Client: My target is adenylyl-sulfate kinase from Eubacteriales. How does this 78-residue minibinder sit on it?

Target: MKGTLYWITGLSGAGKTTSGKLLYEHLKRRKDNVVLMDGDTLRVIRDSQDYSLEGRKRLTYLDSLLFKELTDQGIDVVACVISMFDDCRQWNKQNIENYKEIYLHVPIEELIRRDQKKLYSRAIKKEIRNVMGIDLEFEAPKCADIVIENYGENNPYETLKIIIKELNL

Starting design: MDEKEFKKMLKKAKKMLKKAKTPEDYEKARREAVKALKAFLFRQAKNGIKFSPELLLEILEFIKEAIRKERRFLRKQN

Folding the sequences together gives this model.
């Protein structure tokens, strides 16, 4: 039986890792063949410094190929993916049998206020380049299975409850 | 043969992580594991050879462990 890809996407700082970890822990209690592919792990596997738009698209496609291989072999994958490209998500829908798309939405103004690791402030000052939401465009999901407004009074446990309920987990 | 090579590379990476004492040592161990994963996936795509799920999980969990150990080591240096 093929595994499921839980594709958690959103801009940097949107809470993907926290929510991904919680979902992974929930699934891992029920099944051994589960892996969390967070941003740190994906960056290590990619081993690339090409943060341009085209580089990010290529690397996201390679992530999807890895995820397809894992799920084809019955492994559930919880993936935390920053890069938001319609083509990549369309490929996932067409090529990964059990694909669940989860969009963590946070307004860019709130992400700038959070300024995790000074990412957004440095990009605004042009000390770094190729930051999605600042100097790189992104294509927010329009047909995600779940959209969560991950700010304000919402907390990670409420996000997990929504995911569990909506995906009947 | 490809699976044997993968297991050999993973065994090497595990020994490197066990002996790691510097930031460079941790980075080298992590890179060796990633090299093994990429080499095996490339050969699978070319030759149609499938991994066992257990082996794929083993290398992925090792990469995650290597990242965690490297971070813990770097935090203690500050």
């Amino acid at each position: 039986m093929k595994g499921t890809l839980y594709w958690i996407t959103g801009l940097s700082g949107a809470g993907k890792t926290t929510s991904g970890k919680l979902l992974y822990e929930h699934l891992k209690r029920r099944k051994d063949n589960v892996v969390l592919m967070d941003g740190d792990t994906l960056r290590v596997i990619r081993d690339s410094q090409d943060y341009s738009l085209e580089g990010r698209k290529r690397l996201t496609y390679l992530d999807s190929l890895l995820f397809k291989e894992l799920t084809d072999q019955g492994i559930d994958v919880v993936a935390c993916v920053i890069s938001m490209f319609d083509d990549c998500r369309q490929w996932n829908k067409q090529n990964i049998e059990n694909y669940k798309e989860i969009y963590l939405h946070v307004p860019i103004e709130e992400l700038i206020r959070r300024d995790q690791k000074k990412l957004y402030s440095r990009a605004i000052k042009k000390e770094i380049r190729n930051v999605m939401g600042i100097d790189l465009e992104f294509e927010a999901p329009k047909c995600a299975d779940i959209v969560i407004e991950n700010y304000g009074e919402n907390n990670p446990y409420e996000t997990l409850k929504i995911i569990i309920k909506e995906l009947n987990l | 043969m490809d699976e044997k090579e993968f297991k050999k590379m993973l065994k090497k990476a595990k020994k490197m992580l066990k002996k790691a004492k510097t930031p460079e040592d941790y980075e080298k161990a992590r890179r060796e594991a990633v090299k093994a994963l990429k080499a095996f996936l490339f050969r699978q795509a070319k030759n149609g050879i499938k991994f066992s799920p257990e082996l794929l999980l083993e290398i992925l969990e090792f990469i995650k462990e290597a990242i965690r150990k490297e971070r813990r080591f770097l935090r203690k240096q500050n």

Consultant: It binds through its second and third helices, laying hydrophobic side chains over the target's Val35, Met37, Val44, Ile45, Leu66, Leu70 and Ile75, with polar contacts alongside. All structures and binding effects here are computed estimates, untested by experiment.

Client: How would swapping p.Pro53Glu and p.Ile67Leu in the binder change its engagement?

Consultant: They are predicted to weaken it. Pro53 rests on the target's Ile75, and Ile67 on its Thr41 and Val44. The variant cannot be placed reliably, and either swap could be responsible.

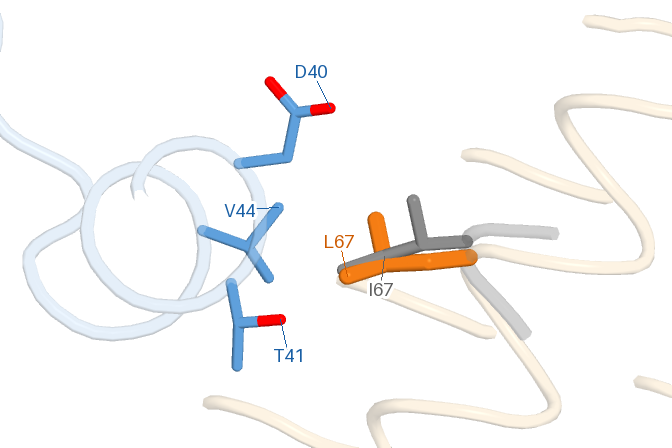
Swap p.Ile67Leu, overlaid on the earlier pose, near target Asp40, Thr41 and Val44, with the old side chain gray, the new orange and the target blue. Here and below, any dashes link polar atoms that lie close in one sampled model; only those that persist from model to model count as bonds in the text.

Client: Characterise p.Ile63Phe with p.Lys64His.

Consultant: Unfavourable: predicted binding suffers. Ile63 grazes the target's Thr41, Val44 and Ile45, while Lys64 hydrogen-bonds to its Leu36 backbone. Two rings might crowd this area, but the variant's position is uncertain.

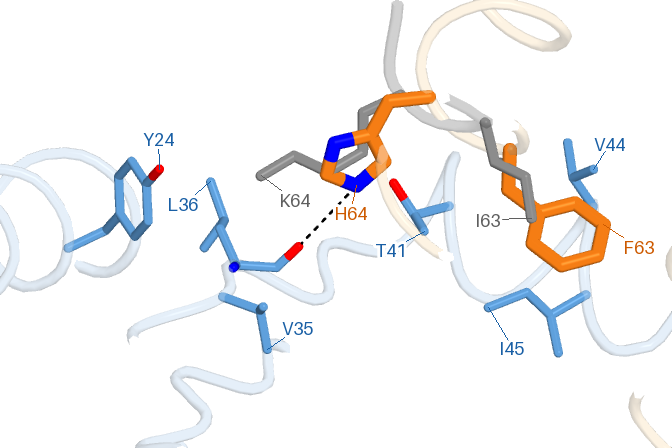
Swaps p.Ile63Phe and p.Lys64His near target Leu36, Thr41, Val44 and Ile45.

Client: Would p.Leu55Ile make the binder better?

Consultant: Probably not; it looks worse, with no dependable binding mode. Leu55, in the third helix, has no consistent target contact, so contacts don't explain this.

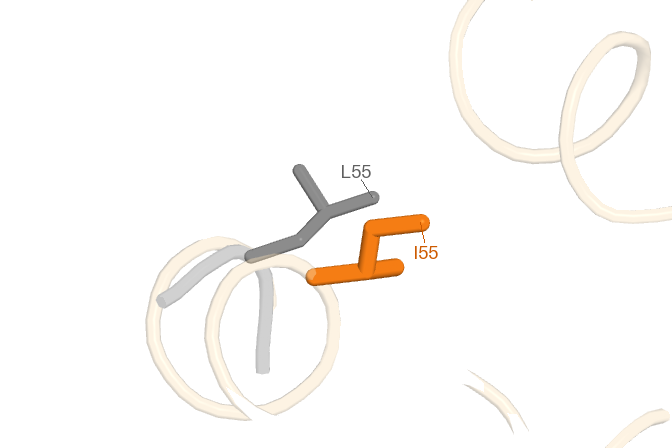
Swap p.Leu55Ile, with no target residue close enough to draw.

Client: How would p.Arg30Ile affect engagement?

Consultant: It is predicted to strengthen it, and becomes the baseline. The contacts don't show why. Ile30, in the second helix, only brushes target Val44, where arginine packed. The binder also loses Arg31's salt bridge to Asp47 and Lys38's hydrogen bond to the Arg46 backbone.

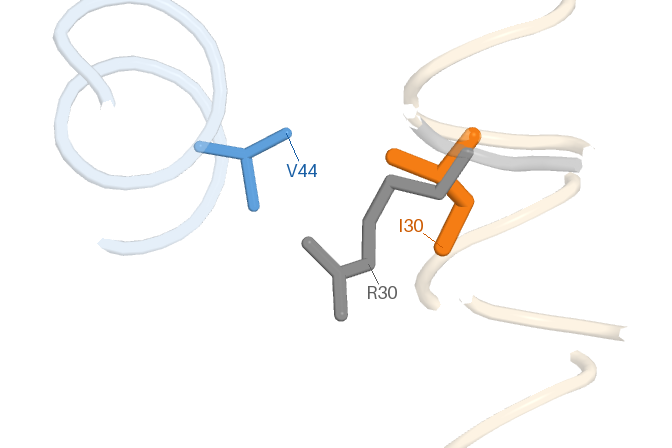
Swap p.Arg30Ile beside target Val44.

Client: What is the effect of p.Leu57Gly?

Consultant: Strongly unfavourable in the model. Leu57 lies against the target's Asn33 and Ile75, and with glycine no clear placement emerges. Removing the side chain presumably costs packing and may loosen the third helix.

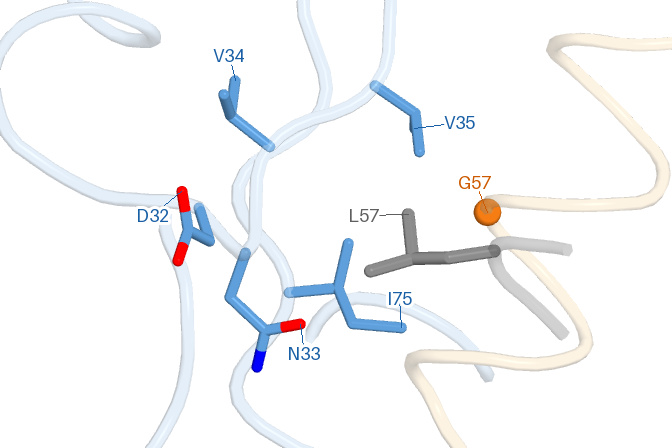
Swap p.Leu57Gly near target Asn33, Val35 and Ile75.

Client: Would p.Lys64Asn help?

Consultant: Probably, yes, by a large margin, making it the baseline. Asn64 keeps the hydrogen bond to the target's Leu36 backbone and adds one to Thr41, which lysine only leaned on. A short amide seems well matched to both partners. The binder's Glu61 also gains a salt bridge to Lys28, Ile30 settles on Val44 and Ile67 reaches Asp40, though Leu57 leaves Asn33.

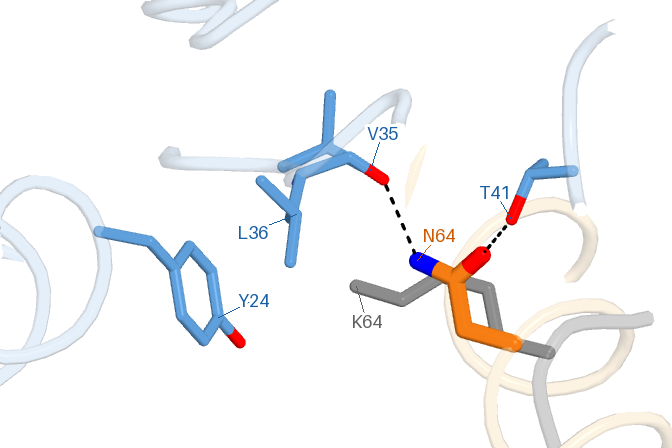
Swap p.Lys64Asn near target Leu36 and Thr41.

Client: How would p.Leu37Met, p.Leu56Lys and p.Leu60Met change engagement?

Consultant: They are predicted to weaken it greatly, leaving the pose unresolved. Leu37 covers target Ile45, Leu56 covers Leu70, and Leu60 spans Val35, Met37 and Leu70. Lysine may bring a charge onto this greasy patch, but no swap is isolated.

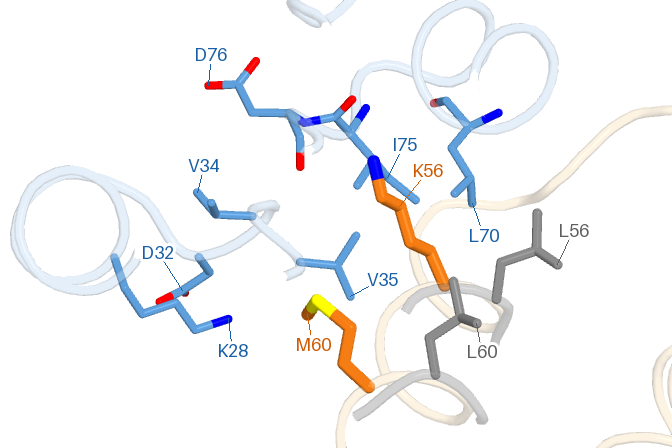
Swaps p.Leu56Lys and p.Leu60Met, overlaid on the earlier pose, near target Val35, Leu70 and Ile75.

Client: Characterise p.Glu61Asp.

Consultant: Unfavourable: modelled binding drops. Glu61 hydrogen-bonds to the target's Tyr24 and pairs with its Lys28; aspartate only skims them. The charge is the same, so the missing carbon of reach likely matters.

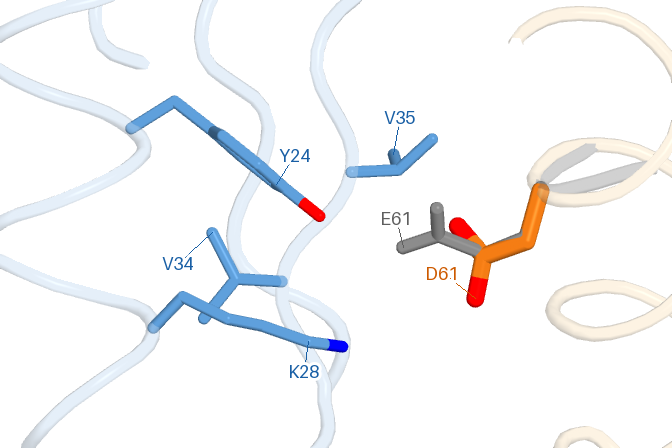
Swap p.Glu61Asp near target Tyr24 and Lys28.

Client: Would p.Leu57Ser be an improvement?

Consultant: Probably not; it looks much worse. Leu57 sits on target Ile75, and the serine variant finds no trustworthy fit. Together with glycine, that suggests this position needs nonpolar bulk.

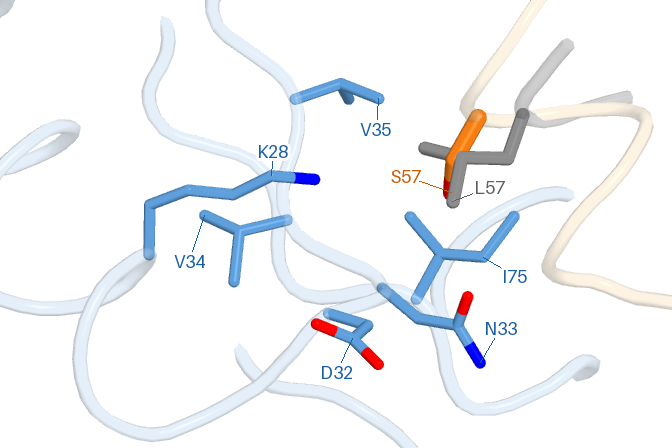
Swap p.Leu57Ser near target Asn33, Val35 and Ile75.

Client: What would p.Leu41Ile with p.Leu60Tyr do to engagement?

Consultant: Weaken it sharply, by prediction. Position 41 still meets target Leu66, but Tyr60 keeps only Val35 and Met37, losing Leu70. The large, polar-tipped ring may fit poorly, though either swap could contribute.

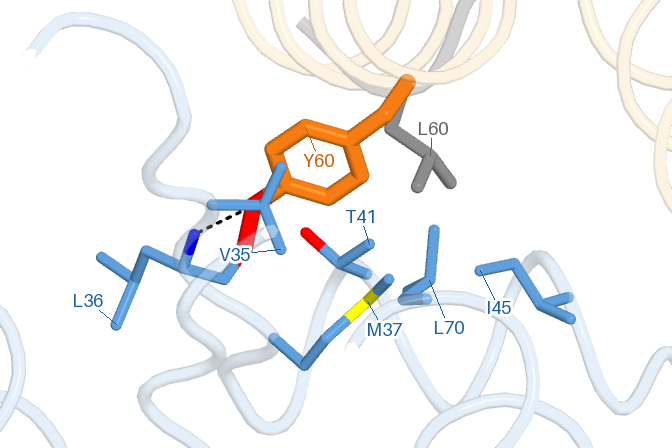
Swap p.Leu60Tyr near target Val35, Met37 and Leu70.

Client: What is the effect of p.Leu37Arg, p.Lys38Leu and p.Phe51Trp?

Consultant: Very unfavourable, as computed, with no reliable pose. Leu37 and Lys38 both contact target Ile45, and Lys38 hydrogen-bonds to its backbone, which a leucine side chain cannot do. Phe51, in a loop, merely grazes Gln73. Their shares of the loss are unknown.

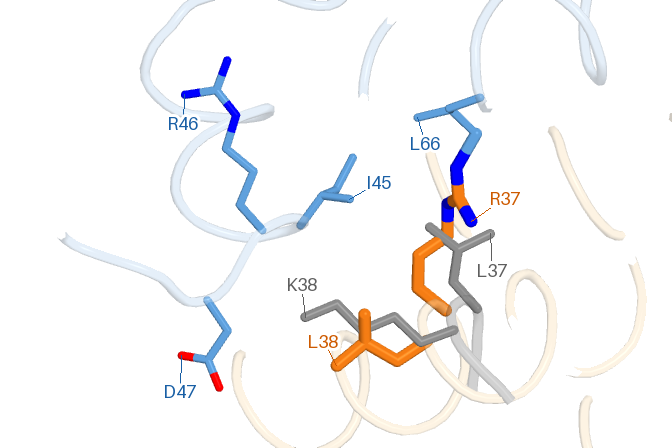
Swaps p.Leu37Arg and p.Lys38Leu near target Ile45, Arg46 and Leu66.

Client: Would p.Leu60Ala improve the binder?

Consultant: Probably not; it looks far worse. Alanine hardly reaches the target's Val35 and Met37 and loses Leu70, likely leaving a hollow. The binder's Ile30 and Pro53 also lose their packing on Val44 and Ile75.

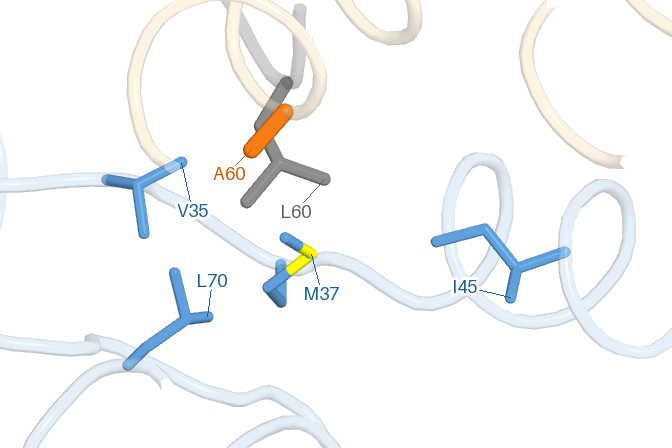
Swap p.Leu60Ala near target Val35, Met37 and Leu70.

Client: How would p.Arg71Tyr alter engagement?

Consultant: It is expected to weaken it. Arg71, in the third helix, forms a salt bridge with target Asp40, while tyrosine makes no lasting contact. That bridge apparently outweighs arginine's closeness to the target's positive Lys21.

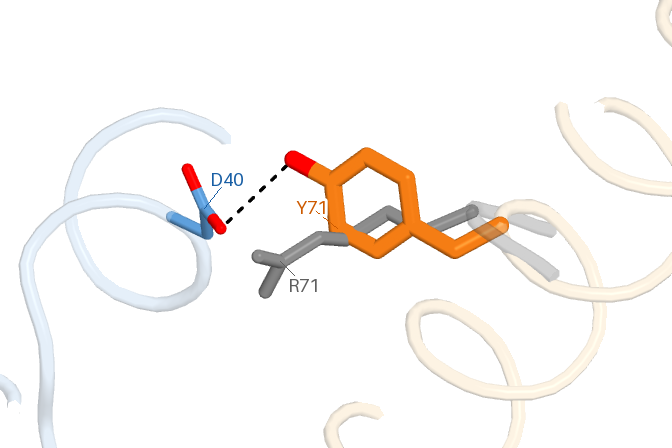
Swap p.Arg71Tyr beside target Asp40.

Client: Characterise p.Gln44Thr with p.Arg71Lys.

Consultant: Neutral: predicted binding is about the same, so the baseline stays. Lys71 preserves the bridge to target Asp40 without approaching Lys21, while Thr44 loses glutamine's hydrogen bond to Glu69. The effects could be small or could cancel.

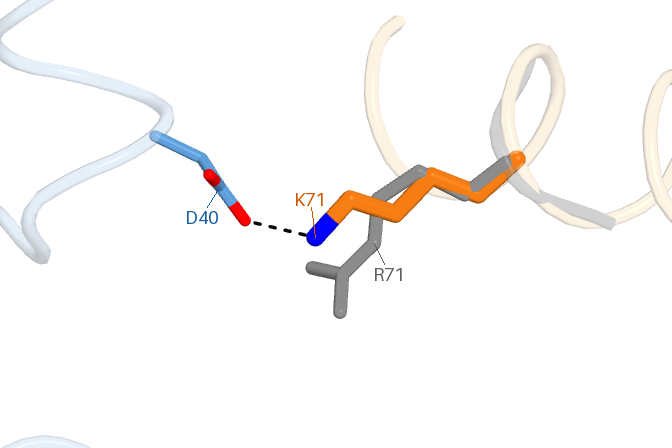
Swap p.Arg71Lys beside target Asp40.

Client: Would p.Phe51Ile make it better?

Consultant: Probably not; it looks unchanged and is not kept. Either side chain only brushes target Gln73, suggesting a tolerant loop position. The binder's Pro53 gains contact with Gln73, without evident benefit.

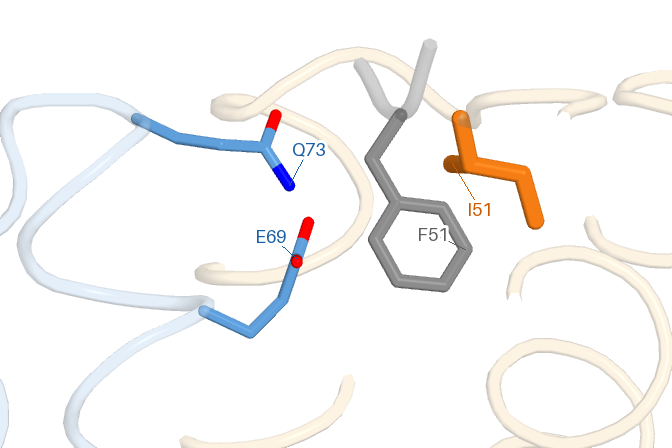
Swap p.Phe51Ile near target Glu69 and Gln73.

Client: How would p.Leu57Val with p.Leu60Ile change engagement?

Consultant: They are predicted to strengthen it, giving a new baseline. Val57 keeps target Ile75 and adds Asn33 and Val35, while Ile60 retains Val35, Met37 and Leu70. The binder's Ile67 leaves Thr41, and Arg71 moves clear of Lys21. These branched side chains may nest better on the target's strand, but the credit belongs to the pair.

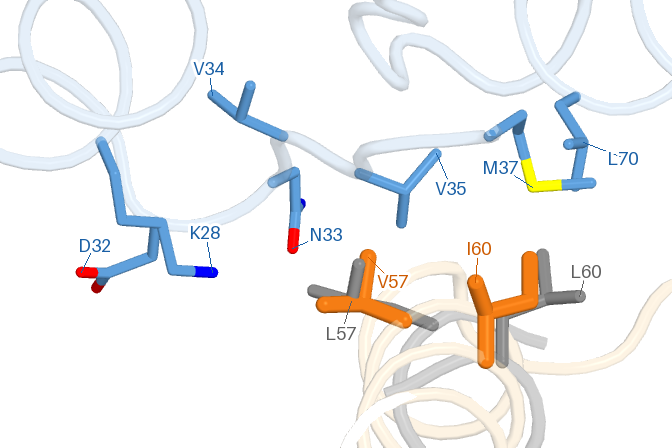
Swaps p.Leu57Val and p.Leu60Ile near target Asn33, Val35, Met37 and Leu70.

Client: What is the effect of p.Ala45Ile, p.Phe51Tyr and p.Leu56Phe?

Consultant: Favourable: predicted binding improves, and all three join the baseline. The binder's new Ile45 reaches target Glu69, where alanine had no stable contact. Phe56 holds Leu70 and trades Ile75 for Gln73, which Tyr51 still only skims. Broader coverage of this target helix may explain the gain, though no swap is tested alone.

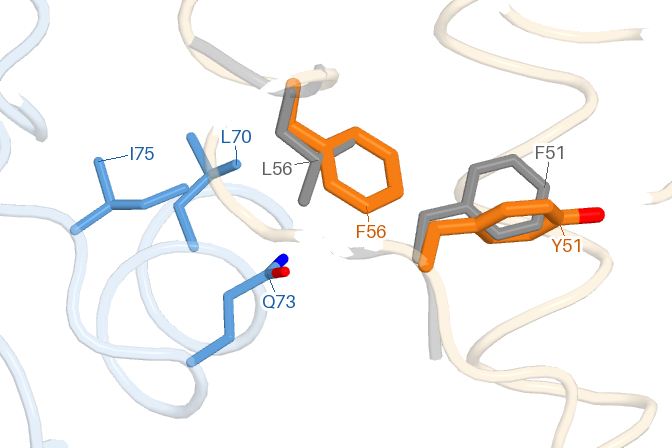
Swaps p.Leu56Phe and p.Phe51Tyr near target Leu70, Gln73 and Ile75.

Client: Would p.Pro53Ala help?

Consultant: Probably not; it looks about the same, so proline stays. Alanine keeps target Ile75 but loses Gln73, which gains a hydrogen bond from the binder's Gln44, perhaps compensating.

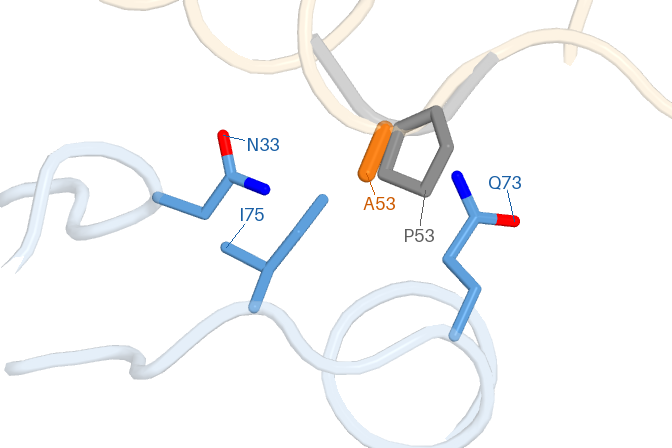
Swap p.Pro53Ala near target Asn33, Gln73 and Ile75.

Client: Which design comes out best?

Consultant: The one carrying p.Arg30Ile, p.Ala45Ile, p.Phe51Tyr, p.Leu56Phe, p.Leu57Val, p.Leu60Ile and p.Lys64Asn. It is predicted to bind far better than the start, with a confidently modelled interface.

Final design: MDEKEFKKMLKKAKKMLKKAKTPEDYEKAIREAVKALKAFLFRQIKNGIKYSPELFVEIIEFINEAIRKERRFLRKQN

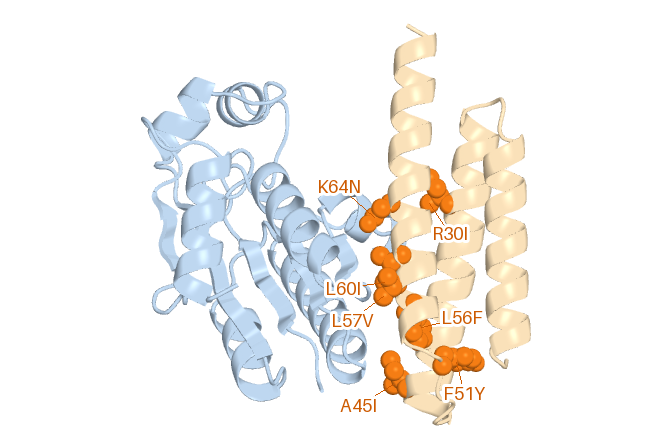
The final complex, with the target pale blue, the binder pale orange and the changed side chains as orange spheres.

Client: What does this target want from a binder?

Consultant: The predictions favour a hydrophobic centre, with binder Phe56, Val57 and Ile60 covering the target's Val35, Met37, Leu70 and Ile75. On the second helix, Ile30, Val34, Leu37 and Leu41 cover the target's Val44, Ile45 and Leu66.

Around that, they favour polar side chains of the right reach: asparagine at binder position 64 for the target's Leu36 backbone and Thr41, glutamate at 61 for Tyr24 and Lys28, and a positive charge at 71 for Asp40. Position 51 looks tolerant, and 53 accepts alanine.

They argue against glycine or serine at 57, alanine at 60, aspartate at 61 and tyrosine at 71. Tyrosine at 60 and charges at 37 or 56 also look risky, though those appear only alongside other swaps.